Design review: a 65-residue minibinder against a RiboL-PSP-HEPN domain-containing protein

The target is a RiboL-PSP-HEPN domain-containing protein from Gammaproteobacteria, possibly one domain of a longer chain.

Target sequence: MRKISLPATNTVSISIPLDGSTEADENGEVHLGAIGSDEISMLDSARENGMHIIWSTVCLEKKLEDTITDFFFGKTNYPTSRRNVFVNEVLQSSSFQFSFKKSLISTIIKETGVLKGKESSKLQGFLKKIMTWRNAFAHGTLKFDTKGGVLLSYFSGGHQKIVLNEEFWDEVENVFKKCTDYVDKIDSTL

Starting minibinder: GEVETITLKSGKRIRVNLFYDGEKVHAQATLNFNDYTEAELTELRQKMFEAGLAYRERVRAALAQ

In silico complex, binder last:
Amino acid sequence: MRKISLPATNTVSISIPLDGSTEADENGEVHLGAIGSDEISMLDSARENGMHIIWSTVCLEKKLEDTITDFFFGKTNYPTSRRNVFVNEVLQSSSFQFSFKKSLISTIIKETGVLKGKESSKLQGFLKKIMTWRNAFAHGTLKFDTKGGVLLSYFSGGHQKIVLNEEFWDEVENVFKKCTDYVDKIDSTL
Amino acid sequence: GEVETITLKSGKRIRVNLFYDGEKVHAQATLNFNDYTEAELTELRQKMFEAGLAYRERVRAALAQ
Repeated sequence: MRKISLPATNTVSISIPLDGSTEADENGEVHLGAIGSDEISMLDSARENGMHIIWSTVCLEKKLEDTITDFFFGKTNYPTSRRNVFVNEVLQSSSFQFSFKKSLISTIIKETGVLKGKESSKLQGFLKKIMTWRNAFAHGTLKFDTKGGVLLSYFSGGHQKIVLNEEFWDEVENVFKKCTDYVDKIDSTL
Repeated sequence: GEVETITLKSGKRIRVNLFYDGEKVHAQATLNFNDYTEAELTELRQKMFEAGLAYRERVRAALAQ
């Protein structure tokens, strides 16, 4: 099997303040080497995490589709022709986007009453964050800033930036976990 | 702004844009990362930083006139 090689076009960017110094930090170390190998390792890790976000979003979208289908057709081991037509021609249509699945989930919550109070709006917020992150990693550019670390720059109604620090990765993990738990809870009541 | 061509030890050549935005000097290159090894990207970043420092000195000199 021939391995294919797909483009991984990125912009390498280095920014130096006009009045700043390349002098040693408070520990007497000059960071020229850290700009080289450590920054490349950080950018590679960010790229890998971005691929995981994209894949996890695909998996989550499948869970949404399954939950929507179960709401309309009931859970069954013997899927009908109508169920298959709905999944294949409607839910998996390129015209039936993630945002429509997100909206349908909100309606399902209202009809079933399974999520109470602010839980529905929390889930909608988490889904919106996941959509934003998937799009940012799919279309954005990774940059390294000597003071700010790894940044993801993308365009969404204007120029946007995400600082890819430990706190951000913790939020990603938490949001995906909570989203999955909410969707599983909804599906378990159908 | 300026364009500088960086030549890696491997012989690969990369065009680097050098510019000053009124606060910071920037060195930027757009490339397909699949065409380069990790060692080549490390070398490129180091050489881009060095080019940025040299360009910063040229900007400082120009502003002092």

The starting design meets the target in two ways. Its third strand runs along the target strand N10–P17, with binder V25, A27, A29 and L31 making backbone hydrogen bonds to target I16, I14, V12 and N10. Its first helix lays F49, L53, R56 and V59 over target I14, I16 and L18, while R45 and T42 reach target I40. Around this site the target also offers a loop (L32–G36), a helix (S37, I40, D44) and two lysines, K143 and K147. Nothing here was tested at the bench: the structures are computed, and every effect on binding is a model's prediction.

1. The first candidate carries Q28E, on the binder's third strand. It is predicted to improve binding and becomes the current lead. Q28 hydrogen-bonds to target S13 and rests against it. E28 keeps both contacts, also touches T11, and forms a salt bridge with K143. A negative charge facing a lysine is the likely reason for the gain.

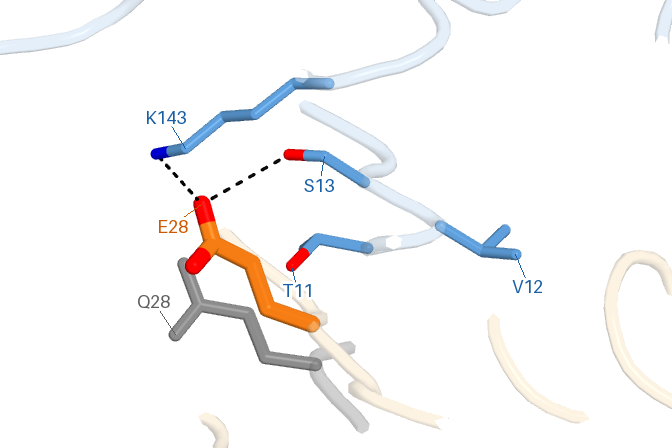
Close-up of Q28E, with the old side chain in gray, the new one in orange, and target residues T11, V12, S13 and K143 in blue. In every panel, a dashed line is a polar contact in that particular model; only those that persist from model to model count as bonds in the text.

2. The next candidate combines A27M+F33R+N34M, one edit on the third strand and two in the loop after it. It is expected to reduce affinity, so the lead stands. In the lead, A27 pairs with target I14 through its backbone, F33 pairs with A8 and covers N10, V12 and L43, and N34 sits only lightly near L6 and A8. The model does not place the new side chains with confidence, so their contacts cannot be read. Trading aromatic F33 for a charged arginine probably suits that greasy patch poorly, but the three edits cannot be separated.

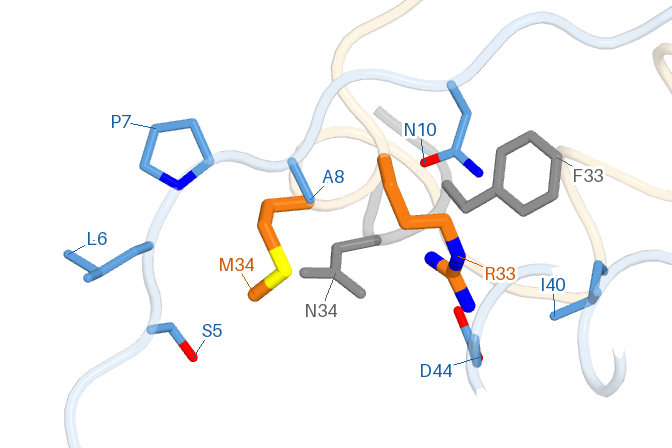
Close-up of F33R and N34M, with target residues S5, L6, P7, A8, N10, I40 and D44.

3. This candidate carries K24L+L31N on the third strand and R45N on the helix. It is expected to be a far stronger binder, and all three edits join Q28E in the current lead. L24 lies against target P17 and K147, where K24 touched I16 and P17. N31 keeps the backbone bond to N10. R45 had covered I14, L32 and I35 and bonded to the backbone of L32 and G33; the shorter N45 bonds to the backbone of I35 instead. Nearby, N34 now reaches D44 and E38 reaches S37. Leucine may simply suit P17 better than a charged lysine, though the edits share the credit.

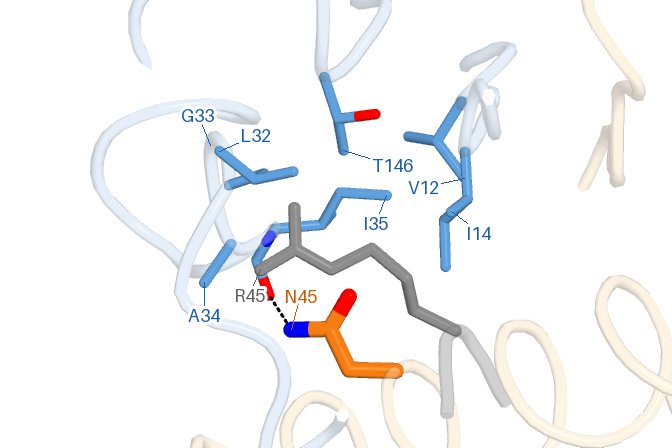
Close-up of R45N, with target residues V12, I14, L32, G33, A34, I35 and T146.

4. Here the edits are Y20E on the second strand, with T42G+N45R on the helix. The predicted loss is large, and the lead is unchanged. Y20 rests on target L18, whereas E20 has no steady partner. G42 only grazes I35, and R45 still touches I35 but gives up the bond to its backbone. The whole binder also shifts, and L24 leaves P17 and K147. Replacing an aromatic ring with a charge beside a leucine is a plausible contributor, but no edit can be singled out.

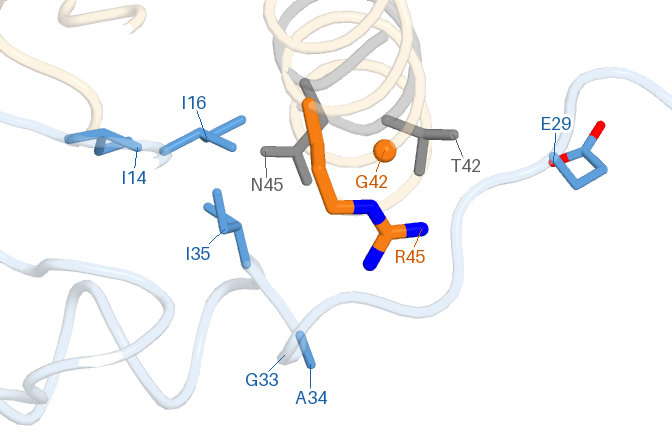
Close-up of N45R and T42G, with target residues I14, I16, E29, G33, A34 and I35.

5. R56H, on the helix, is tried alone. It is predicted to be neutral, and R56 stays in the lead. R56 touches target I16 and L18 and bonds to the backbone of P17 and G20. H56 keeps the P17 bond and the contact with L18, and exchanges G20 for the backbone of L18. Both side chains are polar enough to hold two such bonds, which probably explains the even result.

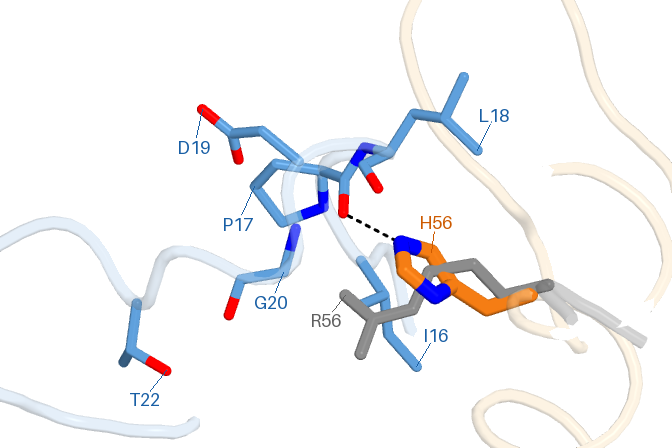
Close-up of R56H, with target residues I16, P17, L18, D19, G20 and T22.

6. This candidate joins N31Q on the third strand to E38V+N45D on the helix. It is predicted to be strongly deleterious, and the lead holds. At stake are the N31 backbone bond to target N10, the E38 hydrogen bond to S37, and the N45 bond to the backbone of I35. None of the replacements is placed confidently, so the contacts do not explain the loss. Valine, at least, cannot offer S37 the side-chain hydrogen bond that glutamate does.

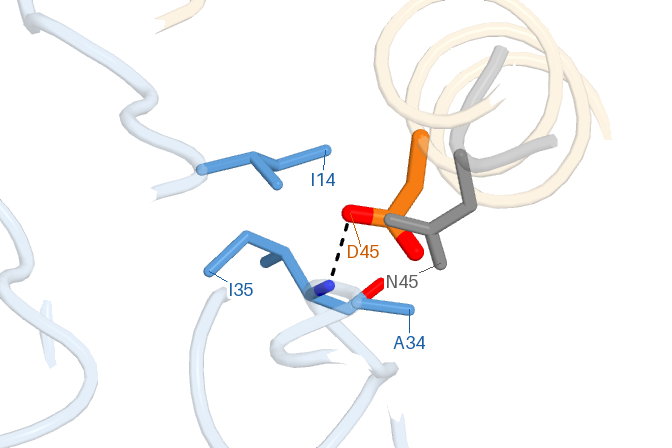
Close-up of N45D, with target residues I14, A34 and I35.

7. E28D on the third strand comes with E38A+Q46F on the helix. This is expected to reduce affinity greatly, and none of it is kept. D28 holds the salt bridge to target K143 and bonds to S13, but no longer lies against T11. A38 loses S37 altogether, and F46 gives up bonds to the backbone of G28 and E29 for a glancing touch on L32. The lost polar contacts at 38 and 46 may matter more than the shorter acid, though this trial cannot prove it.

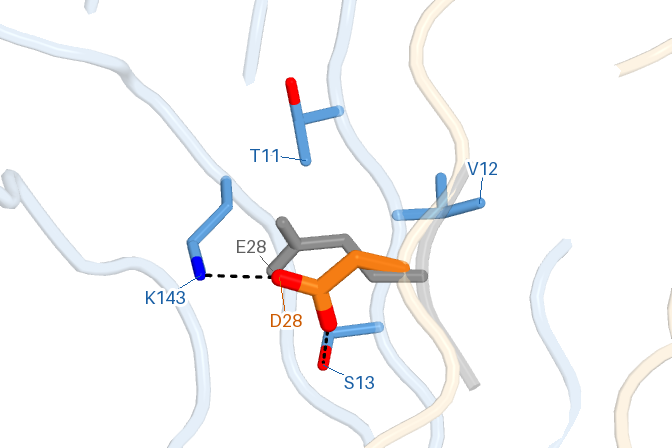
Close-up of E28D, with target residues T11, V12, S13 and K143.

8. The edits here are E23I in the loop before the third strand, A29T on that strand, and L63F near the helix end. Binding is predicted to be far weaker, so the lead remains. I23 loses the backbone bond that E23 makes to target L18. T29 keeps its backbone bond to V12, and F63 gains contact with L18. Elsewhere, N34 lets go of D44. The extra aromatic contact evidently does not compensate in the model, but which edit does the harm is unclear.

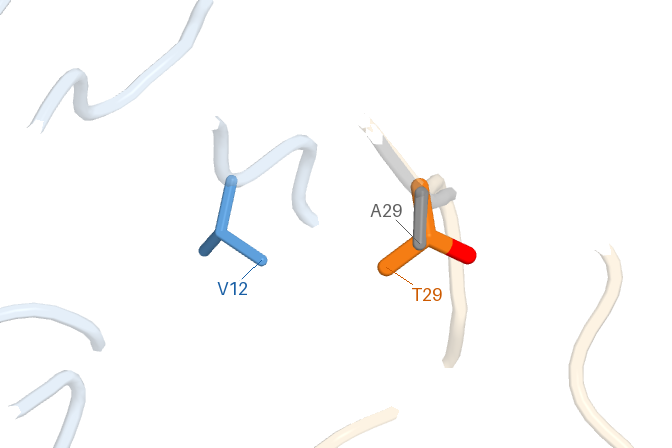
Close-up of A29T, with target residue V12.

9. L24K+E28Q on the third strand and N45R on the helix return three positions to their starting residues. The candidate is expected to be a much weaker binder, and the lead keeps L24, E28 and N45. K24 moves back to target I16 and P17, away from K147. Q28 touches S13 but has no salt bridge with K143, and R45 rests on I35 without bonding to its backbone. Losing the charge pair at K143 is a likely part of the cost, shared with the other two edits.

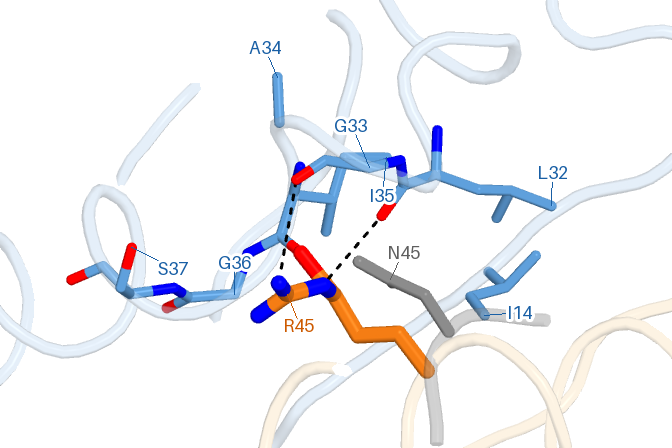
Close-up of N45R, with target residues I14, L32, G33, A34, I35, G36 and S37.

10. N31I, on the third strand, stands alone. A large loss in affinity is predicted, and N31 stays. The backbone bond to target N10 survives, and neither side chain has a listed contact of its own. The differences lie nearby: N34 loses D44, L24 loses K147 and L41 loses G36, while N32 and F33 gain some contacts. These shifts may account for part of the loss, but the contacts do not fully explain its size.

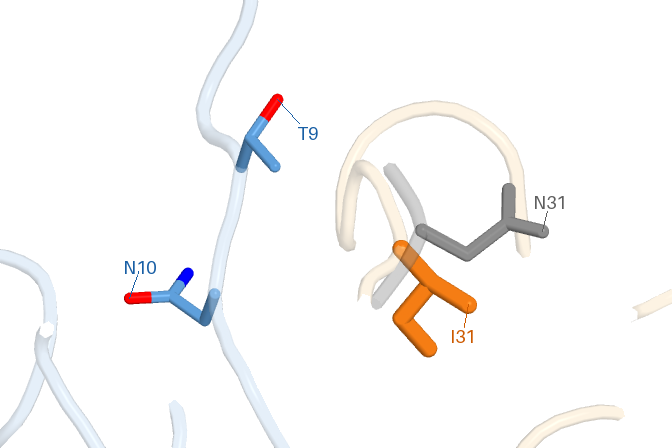
Close-up of N31I, with target residues T9 and N10.

11. A29Y, also alone, puts a large ring on the third strand. It is predicted to be strongly deleterious, and A29 is retained. Y29 keeps the backbone bond to target V12 and adds side-chain contact with it. In exchange, binder M48 loses V12, N34 loses D44 and L41 loses G36. The likely reason is size: the ring takes a place that M48 was filling.

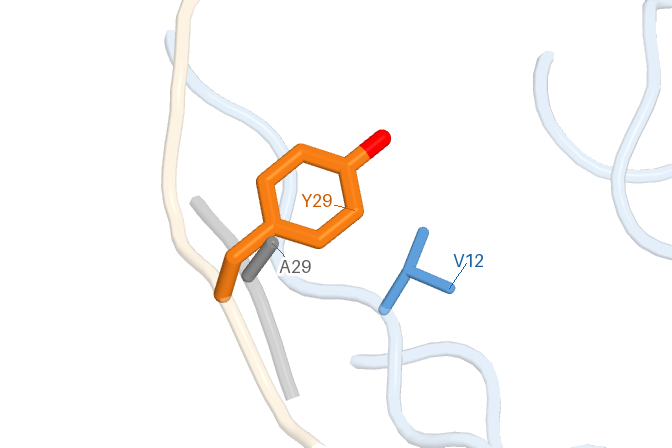
Close-up of A29Y, with target residue V12.

12. V25L+E28N on the third strand are paired with F49L on the helix. Affinity is expected to fall sharply, and the lead does not change. L25 keeps its backbone bond to target I16 and gains contact with I16 and L18. N28 bonds to S13 but cannot form the salt bridge to K143. L49 holds I14 and V30 and picks up L32, yet drops I16, T22 and A24. The missing charge at 28 and the missing ring at 49 are both plausible causes.

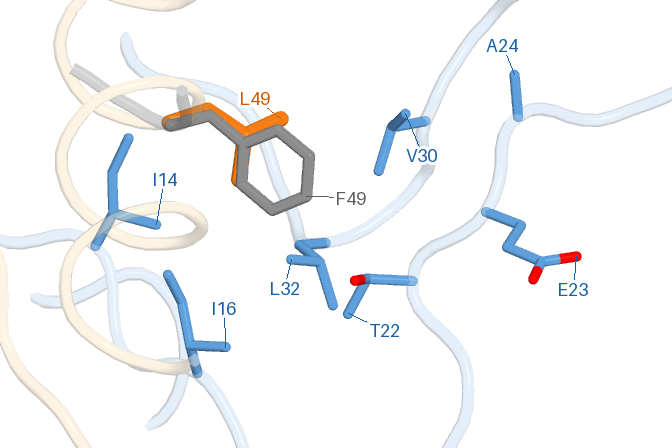
Close-up of F49L, with target residues I14, I16, T22, E23, A24, V30 and L32.

13. L53W, on the helix, is tested by itself. It is predicted to be neutral, and L53 stays for now. W53 still covers target I16 and adds T22. R60 gains a salt bridge with D19, but E23 loses its backbone bond to L18 and F49 loses T22. These gains and losses may roughly cancel.

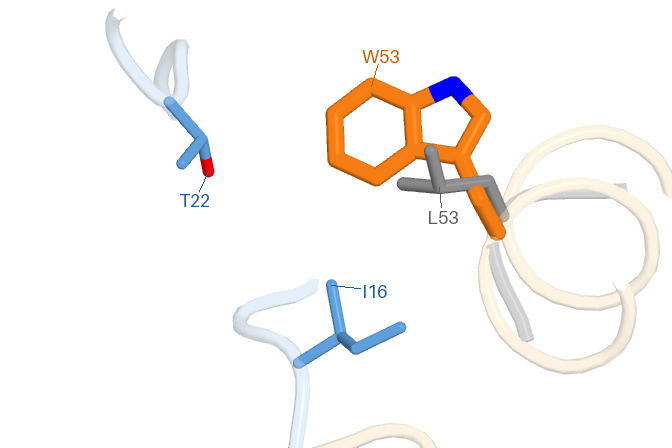
Close-up of L53W, with target residues I16 and T22.

14. This candidate combines E23N in the loop with F49Y+L53W on the helix. It is expected to enhance affinity, and all three edits enter the current lead. N23 gives up the backbone bond to target L18. Y49 stays on I14 and I16, adds L32 and G33, and bonds to the backbone of G33. W53 covers I16 and L32. Tyrosine keeps the aromatic ring while adding a polar group, which may help here; L53W alone was neutral, but the trio does not show which edit or pairing matters.

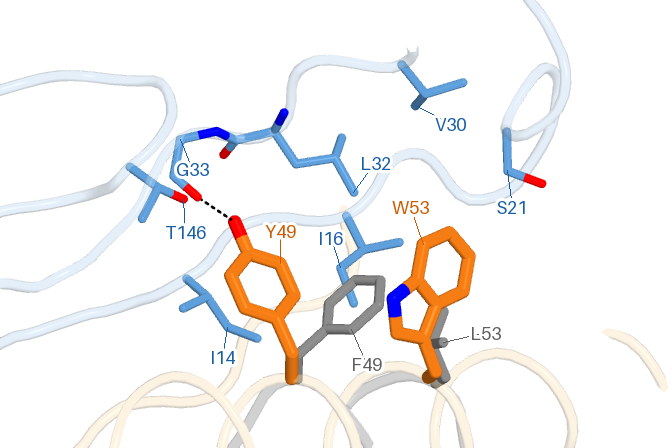
Close-up of F49Y and L53W, with target residues I14, I16, S21, V30, L32, G33 and T146.

15. E28F is a single edit on the third strand. A large predicted loss follows, and E28 is kept. F28 still lies against target T11 and S13, but the salt bridge with K143 is gone. L24 also loses K147, and L41 loses S37. Because the local packing survives, the lost charge is the likeliest reason.

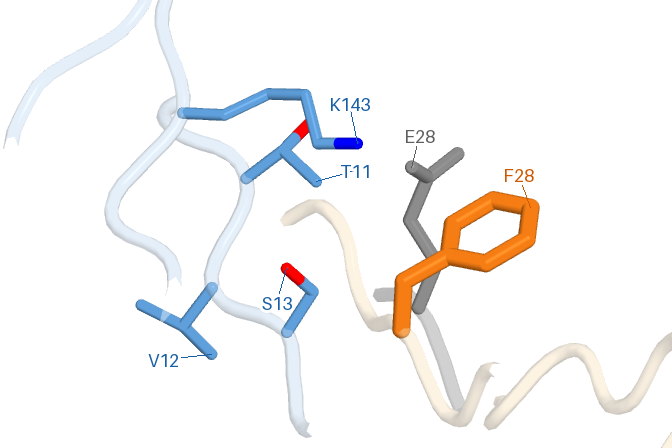
Close-up of E28F, with target residues T11, V12, S13 and K143.

16. E28M on the third strand is joined by L41M+Y49W on the helix. The candidate is predicted to impair binding severely, and the lead stands. E28 pairs with target K143, L41 covers G36, S37 and I40, and Y49 bonds to the backbone of G33. The new side chains are not placed confidently, so their contacts are unknown. Methionine cannot supply the charge that K143 meets in E28, a probable part of the loss.

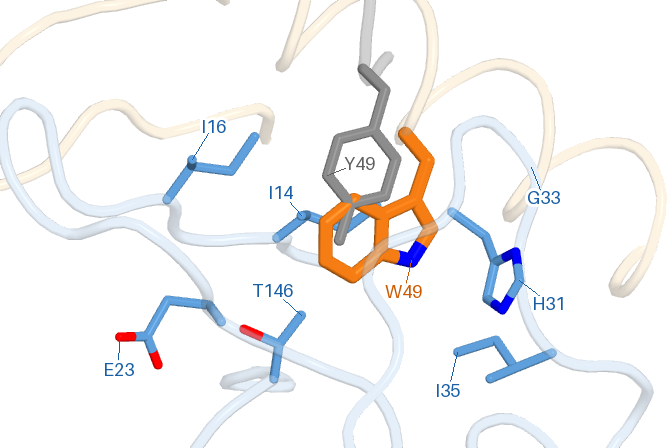
Close-up of Y49W, with target residues I14, I16, E23, H31, G33, I35 and T146.

The best design is therefore the lead from candidate 14, which carries E23N+K24L+Q28E+L31N+R45N+F49Y+L53W and is expected to bind far more strongly than the starting design.

Best design: GEVETITLKSGKRIRVNLFYDGNLVHAEATNNFNDYTEAELTELNQKMYEAGWAYRERVRAALAQ

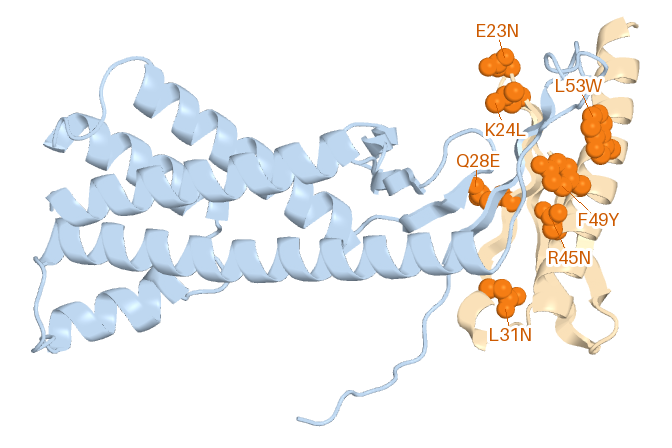
The whole final complex, with the target in pale blue, the binder in pale orange, and side chains that differ from the start as orange spheres.

What this target wants, as far as the predictions go, is a strand paired along N10–I16 and a helix covering its greasy face. On the strand, position 28 is the clearest lesson: they favor glutamate opposite K143, since phenylalanine alone costs a great deal and every other replacement arrives in a losing group. Aspartate keeps the salt bridge, so its own effect remains open. Position 29 favors a small alanine; tyrosine alone is strongly unfavorable, and threonine fails only in company. Position 31 favors asparagine over isoleucine, for reasons the contacts leave partly open. Leucine at 24, near P17 and K147, is favored over lysine, but only in grouped trials.

On the helix, position 49 favors an aromatic residue that can also bond to the backbone of G33. Tyrosine does this in a winning group, while leucine and tryptophan appear in losing ones. Asparagine at 45 suits the backbone of I35 better than arginine or aspartate, again on grouped evidence. Position 53 accepts leucine or tryptophan, and 56 accepts arginine or histidine. Keeping Y20 on L18, F33 on N10 and V12, and E38 on S37 also looks prudent, though their replacements were never tried alone. The predictions advise most firmly against losing the acid at 28 and against bulk at 29.